The target is a KTSC domain-containing protein from Massilia sp. Root418.

Target sequence: MGMTKAVLTEAEDVYVDYDYEGVMFRCEAASRSIFRKFYGEAEHPLPIDHTNKLFNDALRFGERSSKEKYDSADCA

Starting antibody Fv, with its heavy chain (HC) and light chain (LC) each numbered sequentially: VH: EVQLVESGGGLVQPGGSLRLSCAASGFDISIGGIHWVRQAPGKGLEWVAYIRPSRGRISYADSVKGRFTISADTSKNTAYLQMNSLRAEDTAVYYCARGKRPGTPPMGYWGQGTLVTVSS VL: DIQMTQSPSSLSASVGDRVTITCRASQSIGSYLAWYQQKPGKAPKLLIYSASSLHSGVPSRFSGSRSGTDFTLTISSLQPEDFATYYCQQTFHPGGVYTFGQGTKVEIK

Folding the sequences together gives this model.
Amino acid sequence: MGMTKAVLTEAEDVYVDYDYEGVMFRCEAASRSIFRKFYGEAEHPLPIDHTNKLFNDALRFGERSSKEKYDSADCA
Amino acid sequence: EVQLVESGGGLVQPGGSLRLSCAASGFDISIGGIHWVRQAPGKGLEWVAYIRPSRGRISYADSVKGRFTISADTSKNTAYLQMNSLRAEDTAVYYCARGKRPGTPPMGYWGQGTLVTVSS
Amino acid sequence: DIQMTQSPSSLSASVGDRVTITCRASQSIGSYLAWYQQKPGKAPKLLIYSASSLHSGVPSRFSGSRSGTDFTLTISSLQPEDFATYYCQQTFHPGGVYTFGQGTKVEIK
């Protein structure tokens, strides 16, 4: 079962892992911003829009993750 | 730079076994993962297997399930394809490949291939 | 399993021609499709991923598009180095199997 855009309304930051596309997303609760981090790369400094295709696929096919995995994921 | 080098190909009789190696450099194989793809003489590409150690992921094509085993030795940065119960239709050039990004299916980096011939 | 039917099997073309190759998926795969080029005796080379995104270093004369389960690779003006065999591959990961089309050989006329 996938996630929905309800993750964007949670009180705490939500981390989404889309392993098959080598990307993670950080849904920042304070700003309601979405940040993207490709595996092996630093977090992209500019937020993405909630309509981003890759983000929506990540909600559909990905898994909820943690800050620890986001900071130290296969991206490093 | 990312590089992949296959080895271990050769001539083997039907029913025999052979182990292929894929030596990786320029990335950590445990994070990047490795695909095996084969190509029979004069034929198209066939995806065979995938391993990604950091995520505990292994998958196989139906044509090789139960006969082939993919594994990795992360200390040597090398993946292996153990091929058992070999058949004539397993004759092919075997490539190892890595995704354009670590862990992804579109394969941006390929080795040169190693030939496996299964023949009496 | 998802089958990829590629057409044509081969084609002959001249330098400067516009070349179109198609690939049909047996079920919906979204935009999870890649295109590869392979020359004799060489490993395949990634051209396009996600149906329409150009891989790094690939010339802009290559483009990809999707209409439902039909996917198209277009070479806008064929060059001498483009004579090769082209493969599509579905990358629809929920199945865990990454099926290739049977290939399209592009030959000099």

Every structure and outcome here is a computed prediction, with no experimental confirmation.

The first candidate combines HC R52K, R55S and R57S with LC H93P, and its predicted association with the target is far weaker than that of the starting design. No reliable pose emerges. Originally, these CDR-H2 arginines form salt bridges with the target's D19, and HC R55 also reaches D17. (Residues without a chain label belong to the target.) Serine offers no such charge, a plausible cost, though no replacement is tested alone here. The start remains the parent sequence, the best design so far.

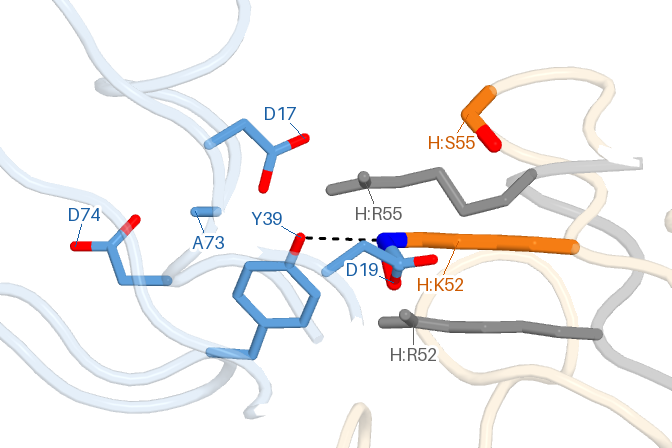
HC R55S and R52K near target D17, D19 and Y39, with old side chains gray, new ones orange and target residues blue. In every panel, a dashed line is a polar contact in that particular model; a bond that most other predictions lack is treated as absent in the text.

The binder bearing HC R52K and T104S is predicted to engage the target more tightly than the parent sequence does. HC K52 gives up arginine's packing on Y39 but keeps the salt bridge to D19, packs against that residue and hydrogen bonds to its backbone. In CDR-H3, HC S104 hydrogen bonds to E21, where threonine only packed. Either could supply the gain, and both are carried forward.

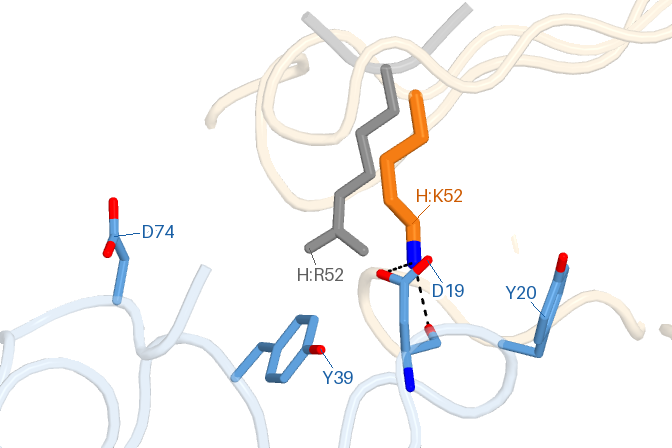
HC R52K with target D19, Y20, Y39 and D74.

With HC K52N and LC Y98M, computed affinity declines relative to the parent sequence. Shorter and uncharged, HC N52 loses lysine's hold on D19, and HC I31 comes away from D74. LC Y98 only grazed Y20, and methionine finds no lasting partner. The lost salt bridge is the likelier cause. Neither replacement is kept.

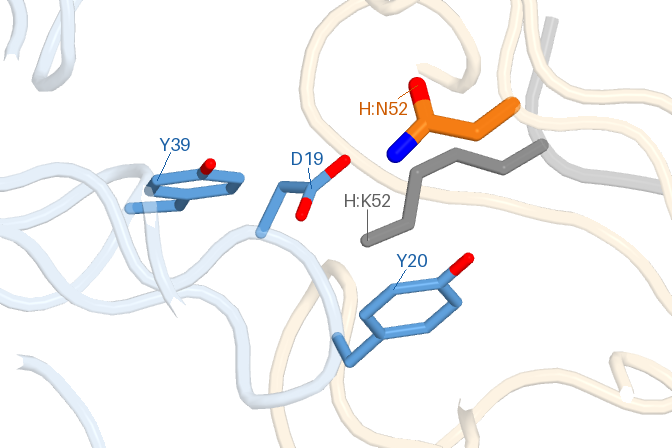
HC K52N with target D19, Y20 and Y39.

Predicted affinity following HC R55E drops sharply, and the parent sequence stands. The arginine pairs with D17, packs on D19 and hydrogen bonds to Y39. The variant has no dependable pose, but a glutamate beside these aspartates would presumably turn attraction into repulsion.

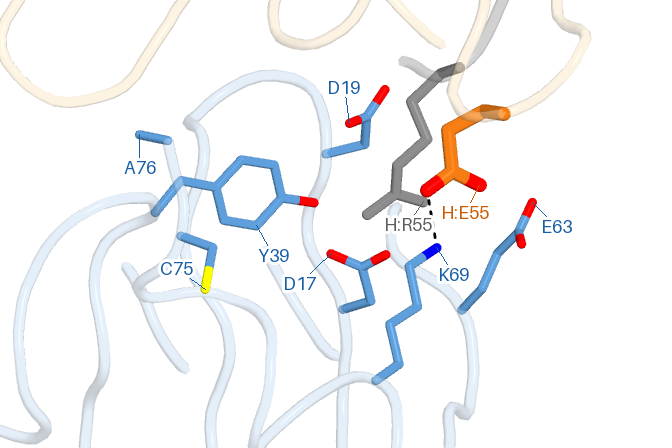
HC R55E amid target residues including D17, D19, Y39 and K69.

The modelled effect of HC G103Y with LC H93Y is strongly negative, so both are dropped. HC G103 skims the target loop from D19 to G22, where there may be little room for a ring. LC H93, in CDR-L3, hydrogen bonds to Y18 and nestles against Y18, Y20 and F61. Either tyrosine could crowd its site, but there is no trustworthy pose to show it.

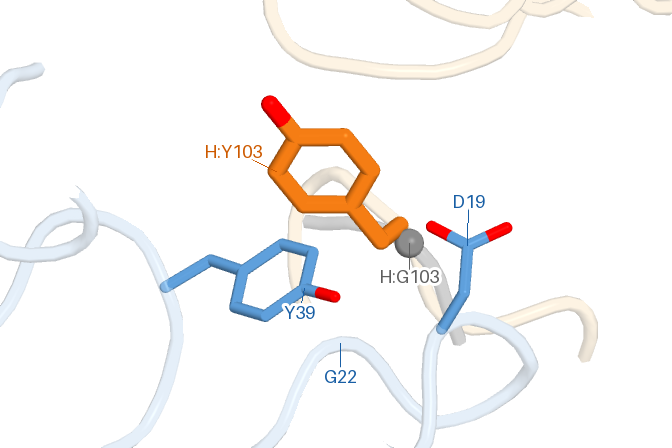
HC G103Y with target D19, G22 and Y39.

Relative to the parent sequence, HC P102I strengthens the predicted association. Proline at this CDR-H3 position only brushes E21, G22 and Y39, whereas isoleucine packs against Y39. Its branched hydrocarbon side chain probably covers the aromatic ring better. HC I102 joins the parent sequence.

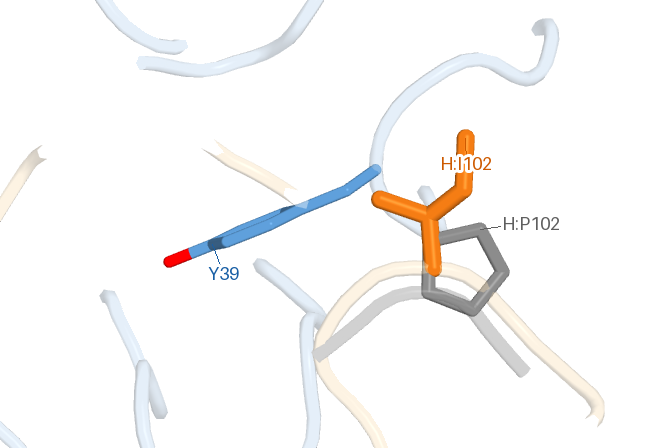
HC P102I with target Y39.

The binder bearing HC P105E is expected to engage the target far less tightly than the parent sequence does. Proline lies lightly against Y20 and E21, and glutamate makes only a glancing contact with Y20. Elsewhere, HC K52 stops packing on D19 and HC R101 loses a salt bridge to E41. An acid may be unwelcome near this acidic loop, or CDR-H3 may shift without its proline. The replacement is discarded.

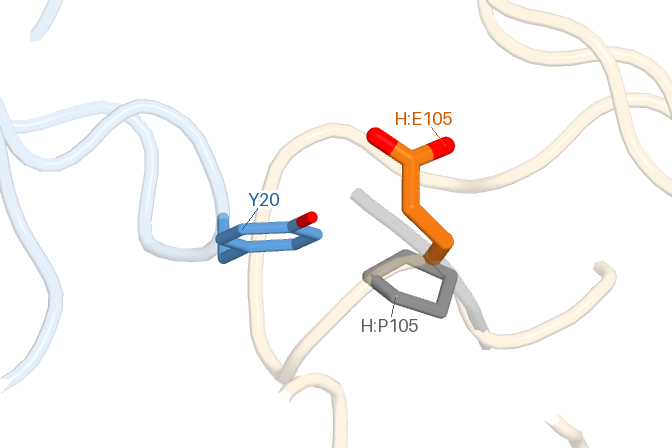
HC P105E near target Y20, with the old binder laid onto the new pose.

In silico, the candidate with LC H93P and P94R is on par with the parent sequence. LC P93 still packs on Y18, Y20 and F61, trading histidine's hydrogen bond to Y18 for a backbone hydrogen bond to Y20. LC R94 abandons proline's contact with F61, while HC R55 gains a hydrogen bond to the C75 backbone and HC S104 one to E21. Gains and losses may cancel, and the parent sequence is unchanged.

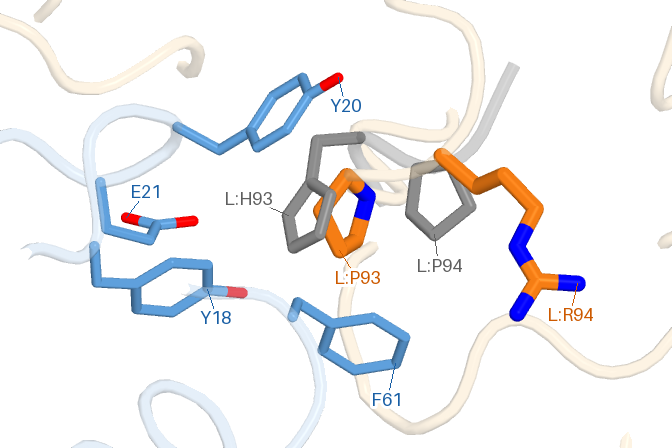
LC H93P and P94R with target Y18, Y20, E21 and F61.

Following HC P105E with LC Y32F, predicted affinity decreases relative to the parent sequence. Without its hydroxyl, CDR-L1's LC F32 loses the hydrogen bonds to Y18 and D57 and packs on F61 instead. HC R101 again loses E41. This time HC E105 packs on Y20 and forms a backbone hydrogen bond with it. The decline is smaller than with HC P105E alone, so the missing hydroxyl cannot simply be blamed. Neither is retained.

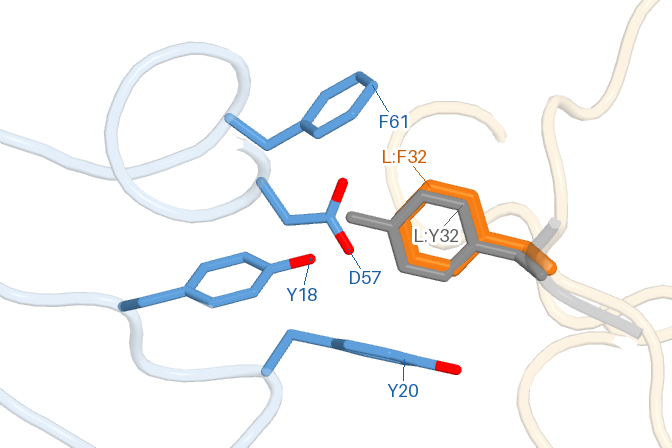
LC Y32F with target Y18, Y20, D57 and F61, the old binder laid onto the new pose.

The combined effect of HC P105L and LC G30L, S31H and F92Y on predicted binding is positive. Previously idle CDR-L1 positions now reach the target's helical surface: LC L30 packs on F61, and LC H31 packs on K53 and hydrogen bonds to D57. LC Y32 shifts its packing from E21 and D57 to F61, which LC Y92 no longer holds. HC L105 merely grazes Y20. The broader CDR-L1 contact is an appealing explanation, though the replacements are not separated. All four enter the parent sequence.

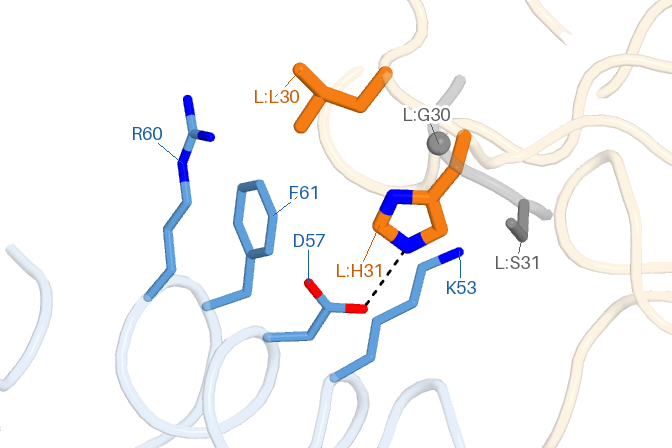
LC S31H and G30L with target K53, D57, R60 and F61.

Together, HC I31K, R55Y, I102T and S104Q weaken the modelled association and are set aside. In CDR-H1, HC K31 exchanges packing on D74 and A76 for a hydrogen bond to the S72 backbone. HC Y55 hydrogen bonds to D17 and Y39 but cannot form arginine's salt bridges. HC T102 still packs on Y39, and HC Q104 stays on E21, adding a hydrogen bond to its backbone. The new hydrogen bonds may not repay the lost charge pairing and packing.

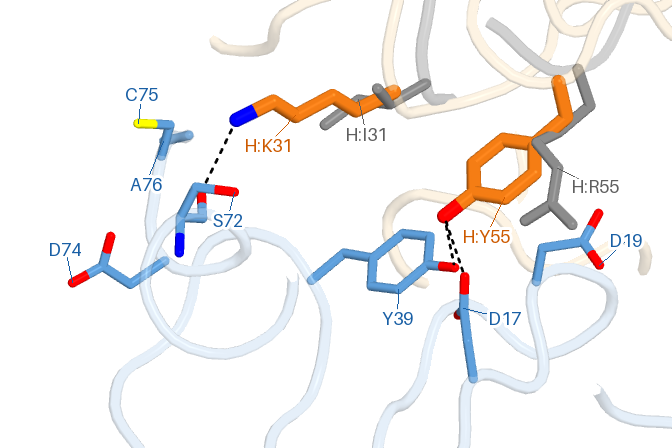
HC R55Y and I31K with target residues including D17, D19, Y39, S72 and D74.

The binder bearing HC R55Y and R57Y with LC H31K and Y32L is predicted to engage the target much less tightly than the parent sequence, which stays. It has no reliable pose. The replacements remove arginines that pair with D17 and D19, along with side chains that hydrogen bond to D57 and Y18. Disturbing both chains' footholds at once is probably too much.

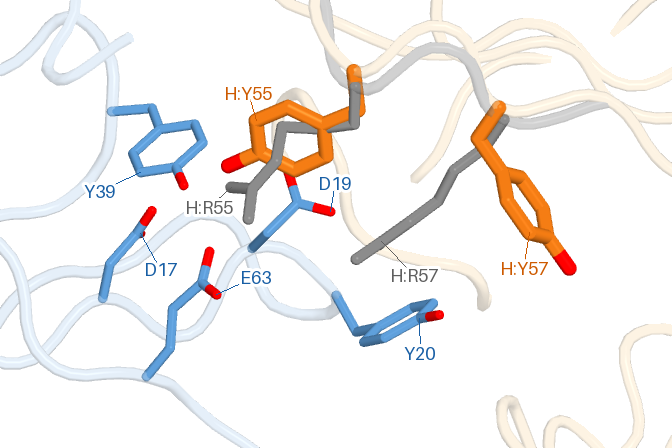
HC R55Y and R57Y with target residues including D17, D19 and Y20, the variant laid onto the earlier design's pose.

With HC I102P and L105E, computed affinity falls steeply relative to the parent sequence. Restoring proline leaves only a faint touch on Y39, although HC E105 packs on Y20. HC K100 and R101 form new salt bridges with E21, while HC R101 releases E41 and HC R57 stops packing on D19. The new charge pairs apparently do not compensate, and the candidate is dropped.

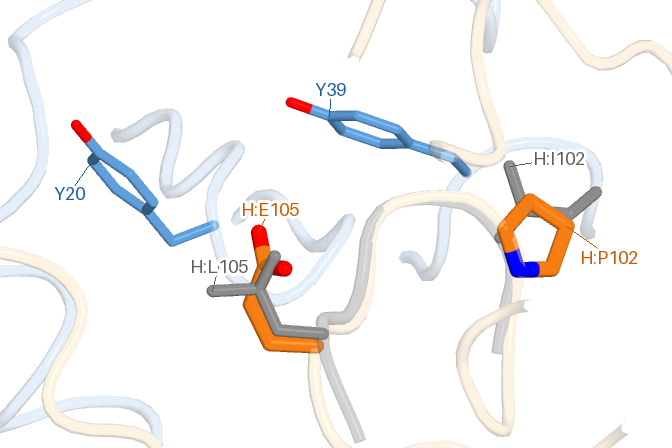
HC I102P and L105E with target Y20 and Y39.

Predicted affinity following LC H93P alone decreases, so histidine stays. Proline keeps the packing on Y20 and F61 but loses both the packing and the hydrogen bond with Y18, and HC R101 switches from E41 to E21. In the earlier neutral pairing with LC P94R, on a different parent sequence, proline still packed on Y18. Losing that contact may be what costs here.

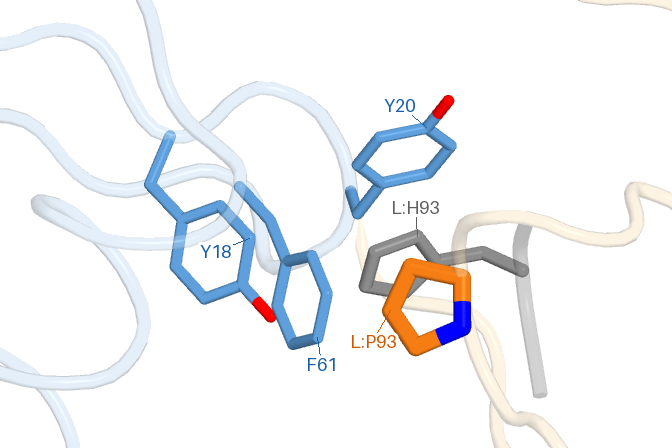
LC H93P with target Y18, Y20 and F61.

The computed effect of pairing HC G32N with LC H93P is strongly negative. HC N32, like glycine, has no stable target contact. LC P93 now holds only Y20, through packing and a backbone hydrogen bond. Some heavy chain contacts appear, but HC R55 loses its salt bridge to D19 and HC I102 leaves Y39. Since the drop exceeds that of LC H93P alone, asparagine may act indirectly by reshaping the loops. Neither is kept.

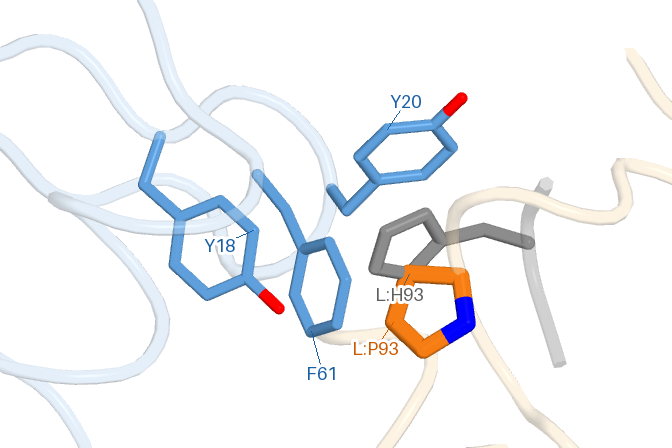
LC H93P beside target Y18, Y20 and F61.

Relative to the parent sequence, HC I102P alone weakens the predicted association. Packing on Y39 gives way to slight contact with E21, G22 and Y39. This mirrors the earlier gain from the opposite replacement and supports the value of covering Y39. Isoleucine remains.

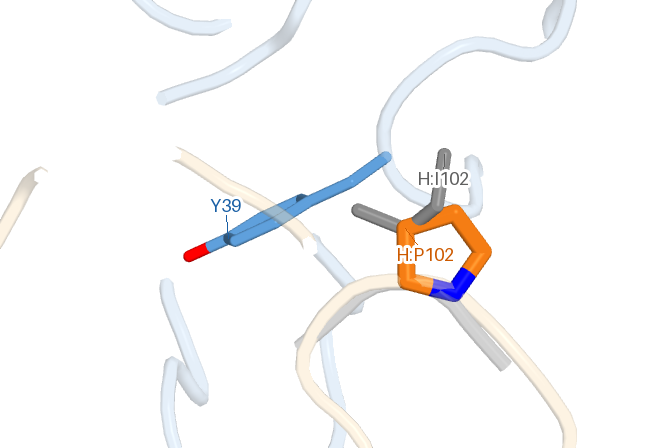
HC I102P with target Y39.

The binder bearing HC L105E and LC P94R is expected to engage the target far less tightly than the parent sequence does, and it is discarded. No credible pose forms. LC P94 normally packs on F61, but arginine there was tolerated alongside LC H93P. Every candidate with HC E105 has fared worse, which makes the glutamate the stronger suspect.

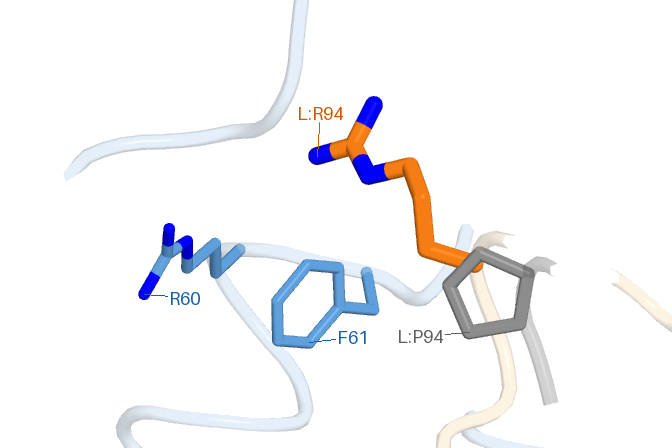
LC P94R with target R60 and F61.

In silico, the LC Y32N variant's affinity declines sharply relative to the parent sequence. Tyrosine hydrogen bonds to Y18 and packs on F61, whereas asparagine makes no persistent contact, and HC I31 also loses A76. A small polar side chain seems unable to fill the ring's place, so tyrosine is kept.

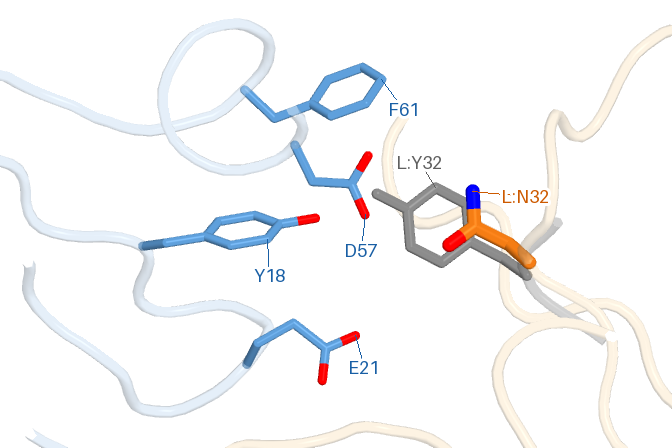
LC Y32N with target Y18, E21, D57 and F61.

The best design overall carries HC R52K, P102I, T104S and P105L with LC G30L, S31H and F92Y. It is predicted to bind far better than the start, with moderate confidence in the modelled interface.

Final sequence: VH: EVQLVESGGGLVQPGGSLRLSCAASGFDISIGGIHWVRQAPGKGLEWVAYIKPSRGRISYADSVKGRFTISADTSKNTAYLQMNSLRAEDTAVYYCARGKRIGSLPMGYWGQGTLVTVSS VL: DIQMTQSPSSLSASVGDRVTITCRASQSILHYLAWYQQKPGKAPKLLIYSASSLHSGVPSRFSGSRSGTDFTLTISSLQPEDFATYYCQQTYHPGGVYTFGQGTKVEIK

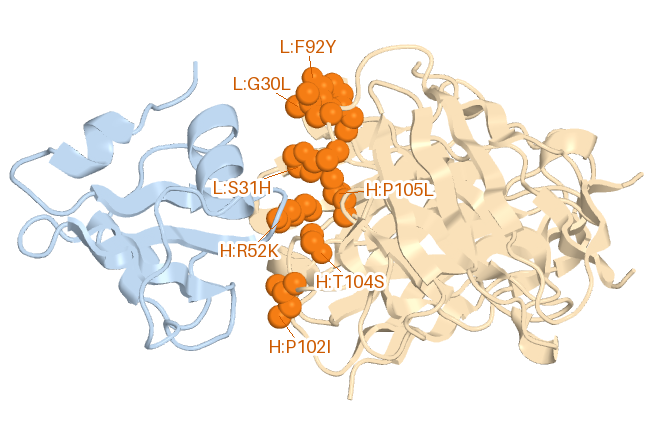
The whole final complex, with the target pale blue, the binder pale orange and side chains that differ from the start as orange spheres.

Against this target, the predictions favor positive charge facing D17 and D19, supplied by HC K52, R55 and R57. They favor a hydrophobic side chain on Y39, with HC I102 the one gain isolated by a single replacement. Around these, HC I31 packs on D74 and A76, HC R101 reaches F38 and E41, and HC S104 rests on E21.

On the light chain, the predictions favor rings that can both pack and hydrogen bond: LC Y32 and H93 at Y18 and F61, and LC H31 at K53 and D57. Nonpolar LC L30 and P94 add cover on F61, although the evidence for LC L30 and H31 comes from a combined change.

The predictions argue against glutamate at HC 55 or HC 105, proline at HC 102 and a small side chain at LC 32. They also disfavor removing positive charge from CDR-H2 or giving up the Y18 contact at LC 93, though those losses mostly came alongside other changes.